Recognition of a STAS domain protein by a designed nanobody

The target is a STAS domain-containing protein from Planctomycetaceae, possibly represented here by a single domain, and the binder is a nanobody (VHH).

Target sequence: MTVQQGGILQVYHVGPLCVAGFGGRDILDTFSVKDIRDELLELVRDHDCETLALDLTGVKLIPSGMLGLLASMRDLDIEIHLYNPSDDIRDVLEITKLNQFMQLHDVEIPY

Starting design: QWQLVESGGGLVQAGGSLRLSCTASGFDIDDKIMGWYRQTAGNEREWVAFIISENVTNYADSVKGRFTISRDNAKNTVYLQMNSLKPEDTAVYYCAALGDDYYERYRYHLYWGQGTPVTVSS

A model of the two together, with the target as the first chain:
């Protein structure tokens, strides 16, 4: 019996729309950017994802390498939607001009 | 102790080209957002370009099609290739790195080099 153990992502839905989050936890500082990258790429590749929706409730900061990964998803024809990003995350997206590559929402994540 | 050292600035005629380099020490650039800014006397620093950790680049409208940002992770160096230079490109050019010292400062922070002056004569 194989038990799927907790990775970095909590996956809520898969398919052309992939919906995932971090369970309201501020845990991204405990993982390497490589581990976060590997989980995200696995999710989007395994399910032929066209839209990735991430619930950022409870997340204070995203590592800068992860921001770059999310922006690069446009090269894979994947739309990025970020739900409930912190004020600090909003600020860094504006400073880096990454807000041109992502849509931000202040509402309950739909799925 | 993150350090950024720019080089390659100088005097060039309009229509000419320069390649700026920025070598980082104290961290690896391959998982960092790196960029270039420029500043003229009496003005705020102006964003020029960013290179994000995966071949994603973004440019200010004033330089699109003329400037190219690139990186060489083996040399820990970011480049700005500046072509078709205009007198209005005259500025001190600064390399920047987005630090995410999440563990110590709990906020994002831009680190700067010392700058390399570029003069484009008409």
């Amino acid at each position: 019996m194989t038990v799927q153990q907790g990775g970095i992502l909590q996956v809520y839905h898969v398919g052309p729309l992939c919906v995932a989050g971090f369970g309201g936890r501020d845990i991204l500082d405990t993982f390497s950017v490589k581990d976060i990258r590997d989980e995200l790429l696995e999710l989007v590749r395994d399910h032929d994802c066209e839209t990735l929706a991430l619930d950022l409730t409870g997340v204070k900061l995203i590592p800068s390498g992860m921001l770059g990964l999310l922006a690069s998803m446009r090269d894979l024809d994947i739309e990025i939607h970020l739900y409930n990003p912190s004020d600090d995350i909003r600020d860094v997206l504006e400073i880096t001009k990454l807000n041109q590559f992502m849509q931000l929402h202040d509402v309950e994540i739909p799925y | 102790q993150w350090q950024l050292v720019e080089s390659g600035g100088g005097l060039v005629q309009a229509g000419g080209s320069l390649r700026l380099s920025c070598t980082a020490s104290g961290f690896d650039i391959d998982d960092k957002i790196m960029g270039w800014y420029r500043q003229t006397a009496g003005n705020e620093r102006e964003w020029v370009a960013f290179i994000i950790s995966e071949n994603v680049t973004n440019y200010a409208d004033s330089v699109k099609g003329r400037f190219t940002i690139s990186r060489d992770n083996a040399k820990n160096t970011v480049y700005l290739q500046m072509n078709s230079l205009k007198p209005e490109d005259t500025a001190v050019y600064y390399c920047a790195a987005l630090g995410d010292d999440y563990y110590e400062r709990y906020r994002y922070h831009l680190y700067w080099g010392q700058g390399t002056p570029v003069t484009v004569s008409s």

Residues are numbered sequentially along each chain, not by an antibody scheme. All structures and mutational effects come from computation rather than experiment.

In the starting design, the binder's CDR3 lies across a target loop and neighbouring helices. Its Tyr108 rests against target Leu61, Ile62, Leu67, Asp88, Ile89 and Val92, while its Asp100 meets Pro63 and Ser64, its Tyr102 meets Asp26 and Leu61, and its Leu98 meets Val92. From CDR1, Ile33 touches target Ser64. From CDR2, Ile52 and Val56 cover a helical surface formed by target Gly68, Ala71, Ser72, Leu98 and Phe101, and Asn58 reaches target Gln100. Framework residues Trp47 and Phe50 lie on target Lys97 and Thr96, respectively. Each variant is made from the best design so far, called the parent sequence.

1. Introduced together into the binder, N58I and Y106R give an improved predicted affinity. In CDR2, Asn58 hydrogen-bonds to target Gln100, whereas Ile58 lies against target Lys97 and Phe101. An aromatic ring and the hydrocarbon stem of a lysine are suitable neighbours for isoleucine. CDR3 position 106 only grazes target Leu61 and Asp88, whether as tyrosine or arginine. The contacts change more at position 58, but the effects of the two mutations cannot be separated. Both enter the parent sequence.

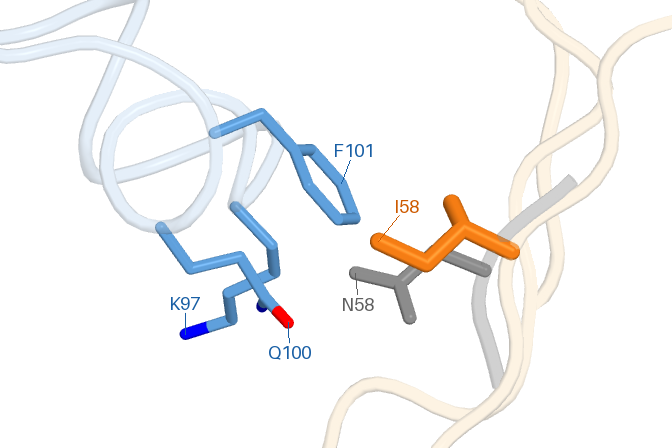
N58I beside target Lys97, Gln100 and Phe101, with the old side chain in gray, the new one in orange and target residues in blue. Each close-up shows one of several predicted models, with close polar atoms joined by dashes; the description keeps to bonds found in a majority of the models.

2. The CDR3 mutations D100E and Y108R are predicted to weaken binding greatly. In the parent sequence, Asp100 touches target Ser64 and hydrogen-bonds to its backbone. Tyr108 lies among target Leu61, Ile62, Asp88 and Val92 and hydrogen-bonds to the Ile62 backbone. Glutamate lengthens the first side chain, and arginine replaces the second with a flexible, charged one. The variant cannot be placed reliably on the target, and either mutation could be responsible. Neither is kept.

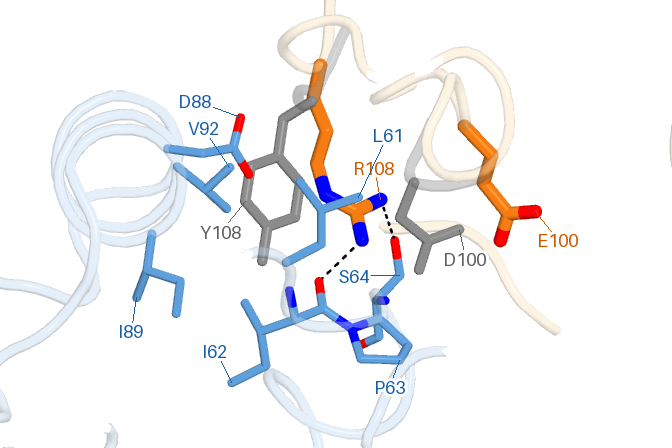
D100E and Y108R, with target Leu61, Ile62, Ser64, Asp88 and Val92.

3. The Y108L variant is expected to leave the binder far less able to bind the target. Leucine is nonpolar, but it is shorter than tyrosine and has neither a flat ring to lay against target Leu61 and Val92 nor a hydroxyl to offer the Ile62 backbone. No dependable model of the complex emerges. This single mutation suggests that hydrophobicity alone does not satisfy the site, and Tyr108 stays.

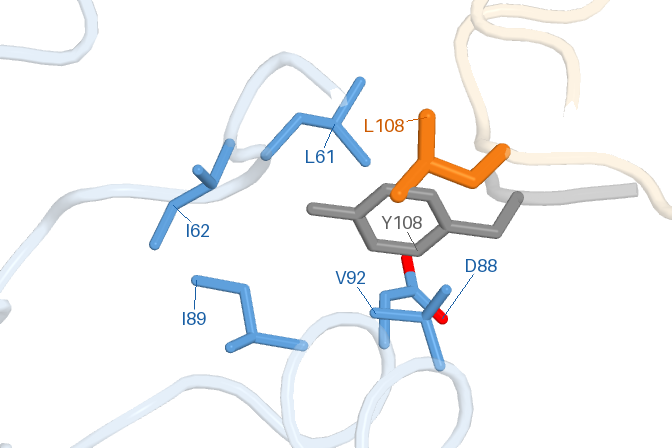
Y108L, with target Leu61, Ile62, Asp88, Ile89 and Val92.

4. Introduced into CDR1, I33V gives a lower predicted affinity. In the current parent sequence, Ile33 sits against Leu67 and Thr96, on two helical stretches of the target. Valine keeps the branched shape but is one carbon smaller, and its placement is uncertain. With the neighbouring side chains as they stand, that carbon may be needed to fill the space between the proteins. The mutation is set aside.

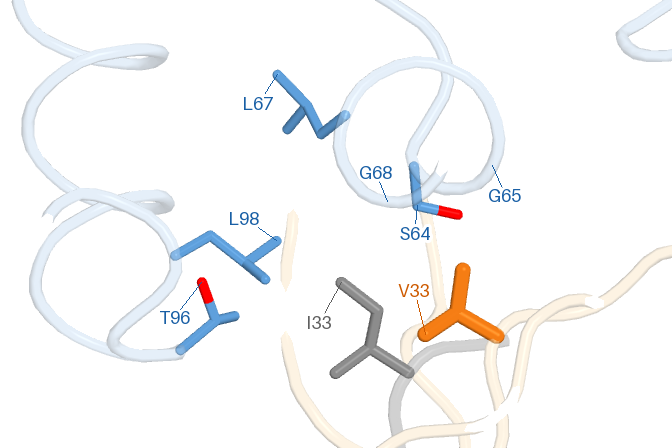
I33V, with target Ser64, Leu67, Thr96 and Leu98.

5. The CDR3 mutations Y103E and Y108K sharply weaken computed binding. Tyr103 makes only glancing contact with target Leu28 and Asp29, although a glutamate there could be repelled by the aspartate. Lysine at position 108 removes the ring that covers target Leu61 and Val92, and nearby target Asp88 apparently offers too little compensation. The bound arrangement is unresolved, and the loss cannot be divided between the mutations. Both are discarded.

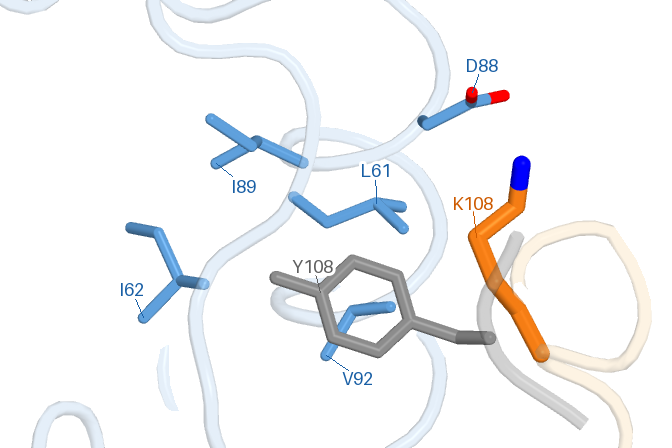
Y108K, with target Leu61, Ile62, Asp88, Ile89 and Val92.

6. The I33S variant is predicted to be much less able to bind. Serine removes most of the hydrocarbon that Ile33 presents to target Leu67 and Thr96, and adds a hydroxyl that is costly to bury without a partner. Its own contacts cannot be assigned, but the result is consistent with a preference for a nonpolar side chain here. The parent sequence is unchanged.

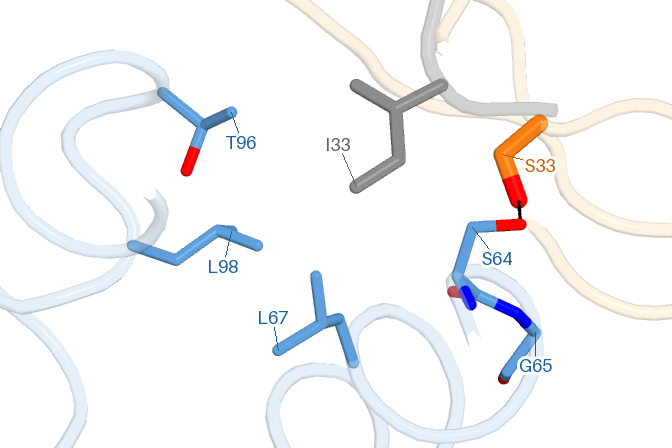
I33S, with target Ser64, Gly65, Leu67 and Thr96.

7. Introduced into CDR2, V56L leaves the predicted affinity about the same. Val56 touches target Ser72, while the longer leucine reaches Ala71 and Phe101 instead. Binder Phe50 also gains contact with target Lys97. The exchange appears roughly even, as though this helical surface accommodates either aliphatic side chain. Val56 is retained.

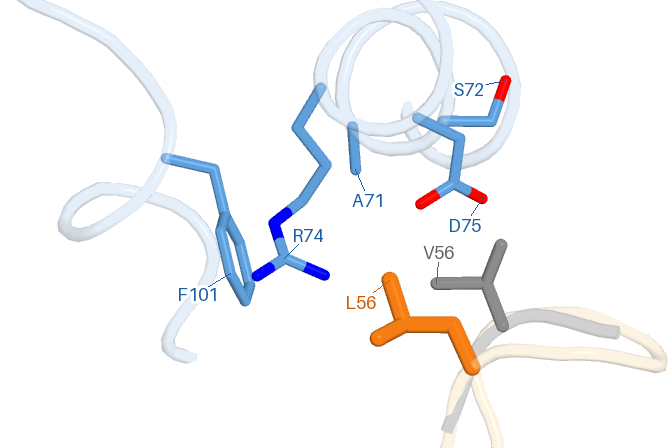
V56L, with target Ala71, Ser72 and Phe101.

8. The CDR3 mutation L110Y is predicted to weaken binding. Leu110 only brushes target Ile95, and the tyrosine variant yields no trustworthy bound structure. A larger, more rigid side chain might crowd this spot, but so light a contact does not explain the loss. Leu110 stays.

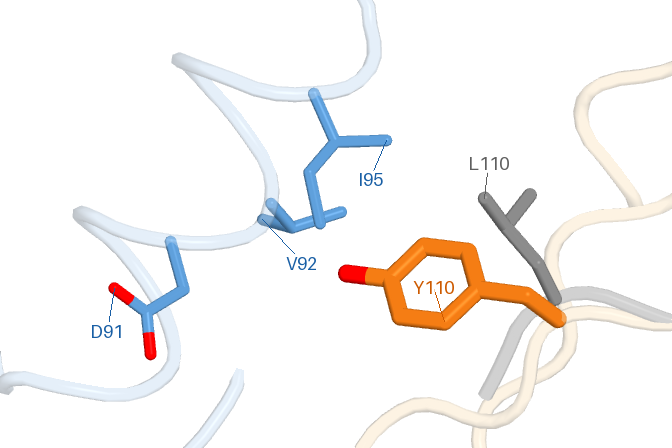
L110Y, with target Asp91, Val92 and Ile95.

9. The Y108M variant is expected to bind far less well. Methionine is long and pliable, and in principle suits nonpolar neighbours such as target Leu61, Ile62 and Val92. Like leucine, however, it lacks the ring and hydroxyl of tyrosine, and it too leaves the binder without a well-defined position. Extra reach seems to be no substitute for those features, and the mutation is dropped.

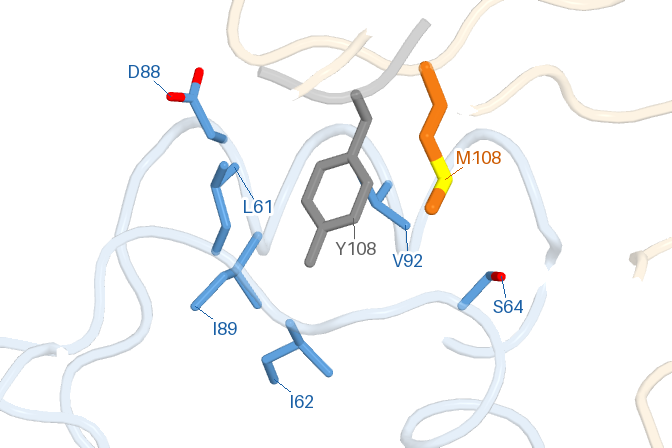
Y108M, with target Leu61, Ile62, Ser64, Asp88 and Val92.

10. Introduced into the binder, Y108S compromises the predicted affinity. Serine has a hydroxyl, but probably holds it too close to the main chain to reach the backbone of target Ile62, and it offers little surface to Leu61 or Val92. The complex is not modelled with confidence, so the contacts cannot say why serine costs less than leucine or methionine. Tyr108 is retained.

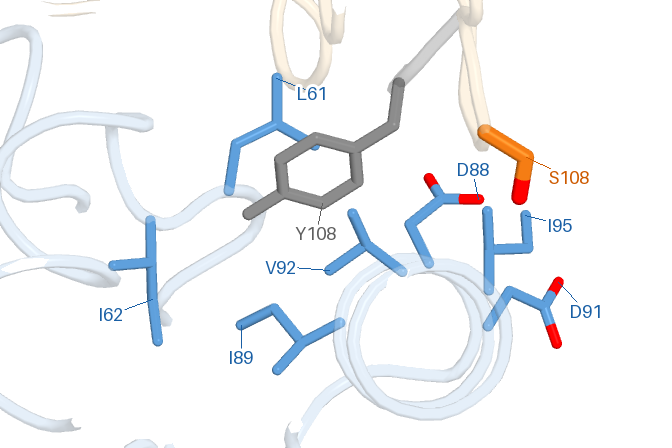
Y108S laid onto the pose of the parent sequence, with target Leu61, Ile62, Asp88 and Val92.

11. The CDR1 mutation I33H weakens modelled binding. Histidine puts a flat, polar ring where branched isoleucine meets target Leu67 and Thr96. The new contacts are uncertain, but bulk alone seems not to replace aliphatic packing. The mutation is not carried forward.

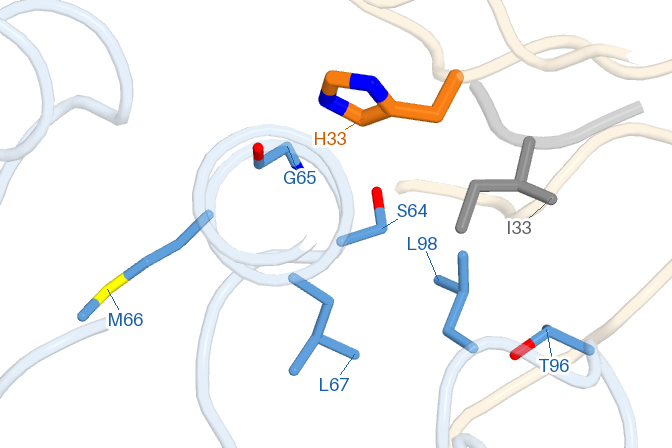
I33H, with target Ser64, Met66, Leu67 and Thr96.

12. The R106K variant is predicted to leave the binder less able to bind. Arg106, in CDR3, has only marginal contact with target Leu61 and Asp88. Lysine preserves the positive charge but gives up the broad guanidinium group, and no reliable complex results. The sparse contacts do not account for the difference, though charge alone appears insufficient. Arg106 stays.

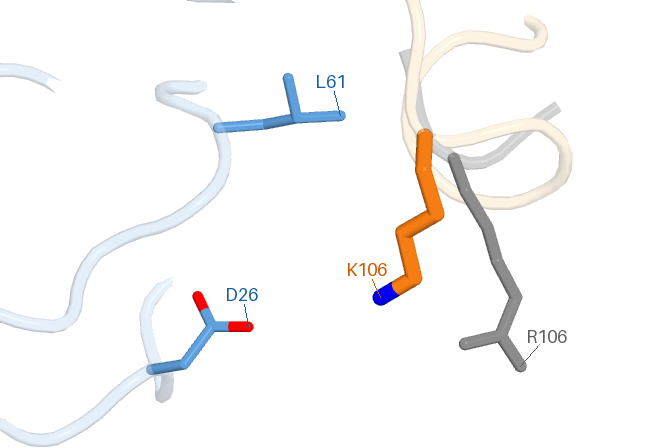
R106K, with target Asp26 and Leu61.

13. Introduced into CDR2, I52F gives a higher predicted affinity. Ile52 rests on target Gly68 and Leu98; Phe52 keeps both contacts and extends to Thr96. Glycine leaves an open patch on a helix, which an aromatic ring is well shaped to cover. Elsewhere, the backbone of binder Asp31 now hydrogen-bonds to that of target Gly65, binder Ser53 also bonds to the Gly65 backbone, and binder Glu54 meets target Ser72. The gain may therefore reflect closer seating of both CDR1 and CDR2. I52F joins the parent sequence.

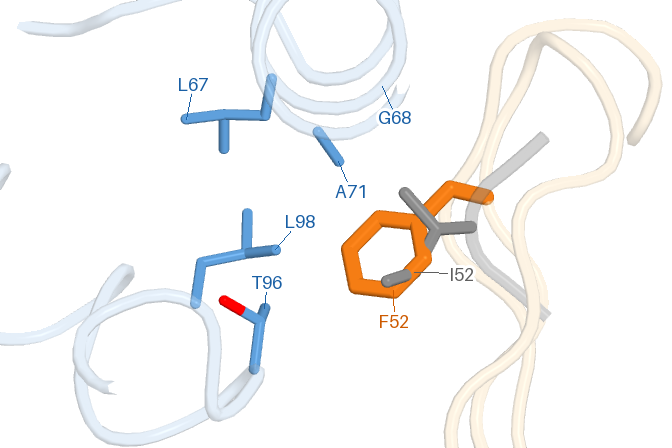
I52F, with target Gly68, Ala71, Thr96 and Leu98.

14. The CDR1 mutation I33V, made in this new parent sequence, is predicted to strengthen binding. Ile33 here touches target Ser64, Leu67 and Thr96, whereas Val33 touches only Thr96. The same mutation is unfavorable in variant 4, and the two backgrounds differ only at position 52. Since Phe52 also reaches target Thr96, the two side chains plausibly share a limited space, with a larger residue at one position favoring a smaller one at the other. I33V is carried forward.

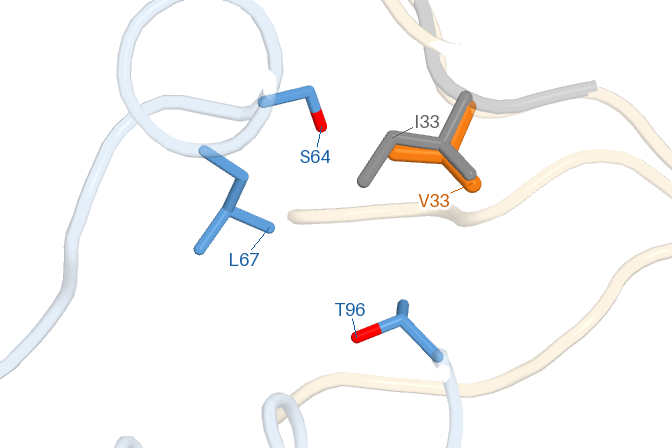
I33V, with target Ser64, Leu67 and Thr96.

15. The variant carrying L98P and Y108R is expected to be far less able to bind. Binder Leu98 and Tyr108 both lie on target Val92, and the tyrosine also meets Leu61, Asp88 and the Ile62 backbone. Proline may distort the base of CDR3, while arginine removes the aromatic ring. No convincing bound arrangement is found. The loss agrees with the other replacements of Tyr108, but the share due to proline is unknown. Neither mutation is kept.

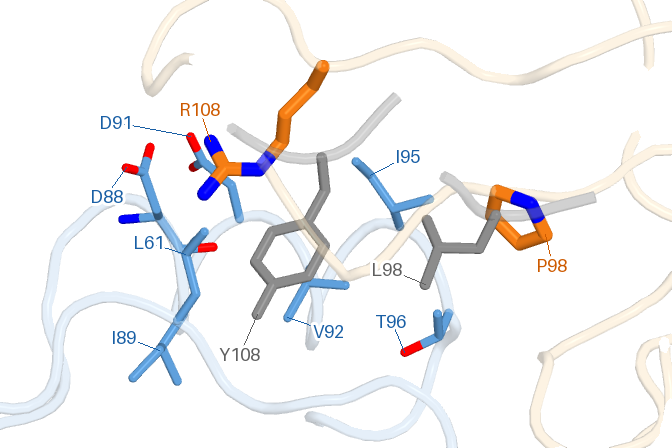
L98P and Y108R laid onto the pose of the parent sequence, with target Leu61, Asp88, Val92 and Ile95.

16. Introduced into CDR2, E54P roughly conserves the predicted affinity. Glu54 forms a salt bridge with target Arg37 and touches Ser72, whereas proline makes no persistent contact. Binder Ser53 also loses its hydrogen bond to target Gly65. In CDR3, however, Tyr102 gains packing against target Pro63 and Ser64 and a hydrogen bond to the Ser64 backbone. These gains may offset the losses, or the salt bridge may contribute little. Glu54 is retained.

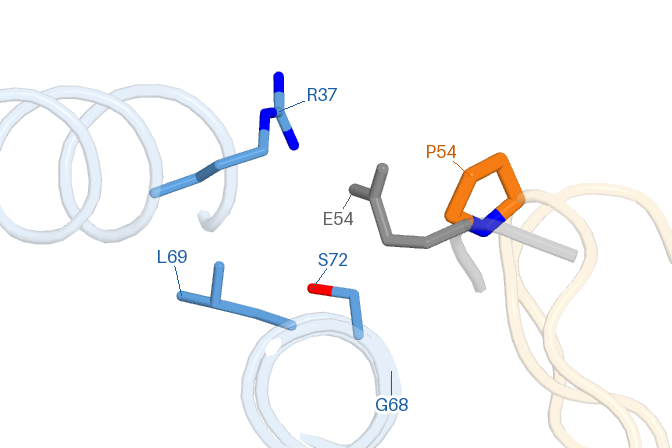
E54P, with target Arg37, Gly68, Leu69 and Ser72.

The best design overall is variant 14, which carries I33V, I52F, N58I and Y106R. It is predicted to bind far better than the starting design, and its interface is modelled with moderate confidence.

Final design: QWQLVESGGGLVQAGGSLRLSCTASGFDIDDKVMGWYRQTAGNEREWVAFIFSENVTIYADSVKGRFTISRDNAKNTVYLQMNSLKPEDTAVYYCAALGDDYYERRRYHLYWGQGTPVTVSS

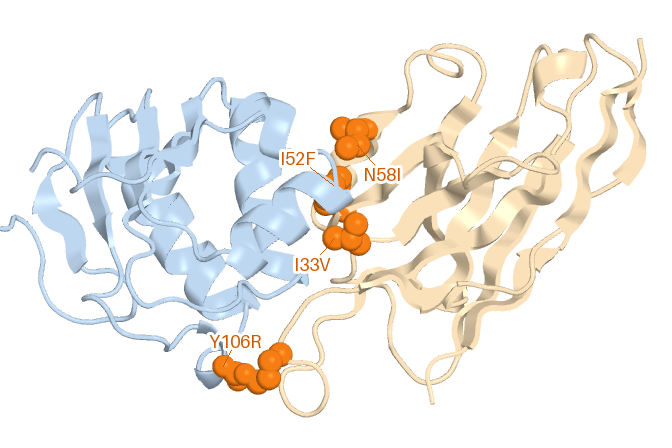
The final complex, with the target in pale blue, the binder in pale orange and the side chains that differ from the start as orange spheres.

Against this target, the predictions favor a binder that combines nonpolar packing with hydrogen bonds to the target backbone. The clearest preference is for tyrosine at binder position 108, where it covers target Leu61, Asp88 and Val92 and bonds to Ile62. On the adjoining helical surface, they favor an aromatic Phe52 over target Gly68, Thr96 and Leu98, paired with a small, branched Val33; isoleucine is preferred at 33 when position 52 is also isoleucine. Binder Ile58, against target Lys97 and Phe101, is favored jointly with Arg106.

Around these positions, binder Trp47, Phe50, Leu98 and Leu110 cover the target from Val92 to Lys97, and binder Asp31 and Ser53 bond to the backbone of target Gly65. There is some latitude at binder positions 54 and 56, which tolerate proline and leucine, respectively. The predictions argue against aliphatic or small replacements for Tyr108, and probably charged ones too, although those appear only alongside other mutations. They also disfavor polar residues at 33, lysine in place of Arg106 and tyrosine at 110. Where two binder side chains meet the same target residue, as at Thr96, their sizes are best judged together.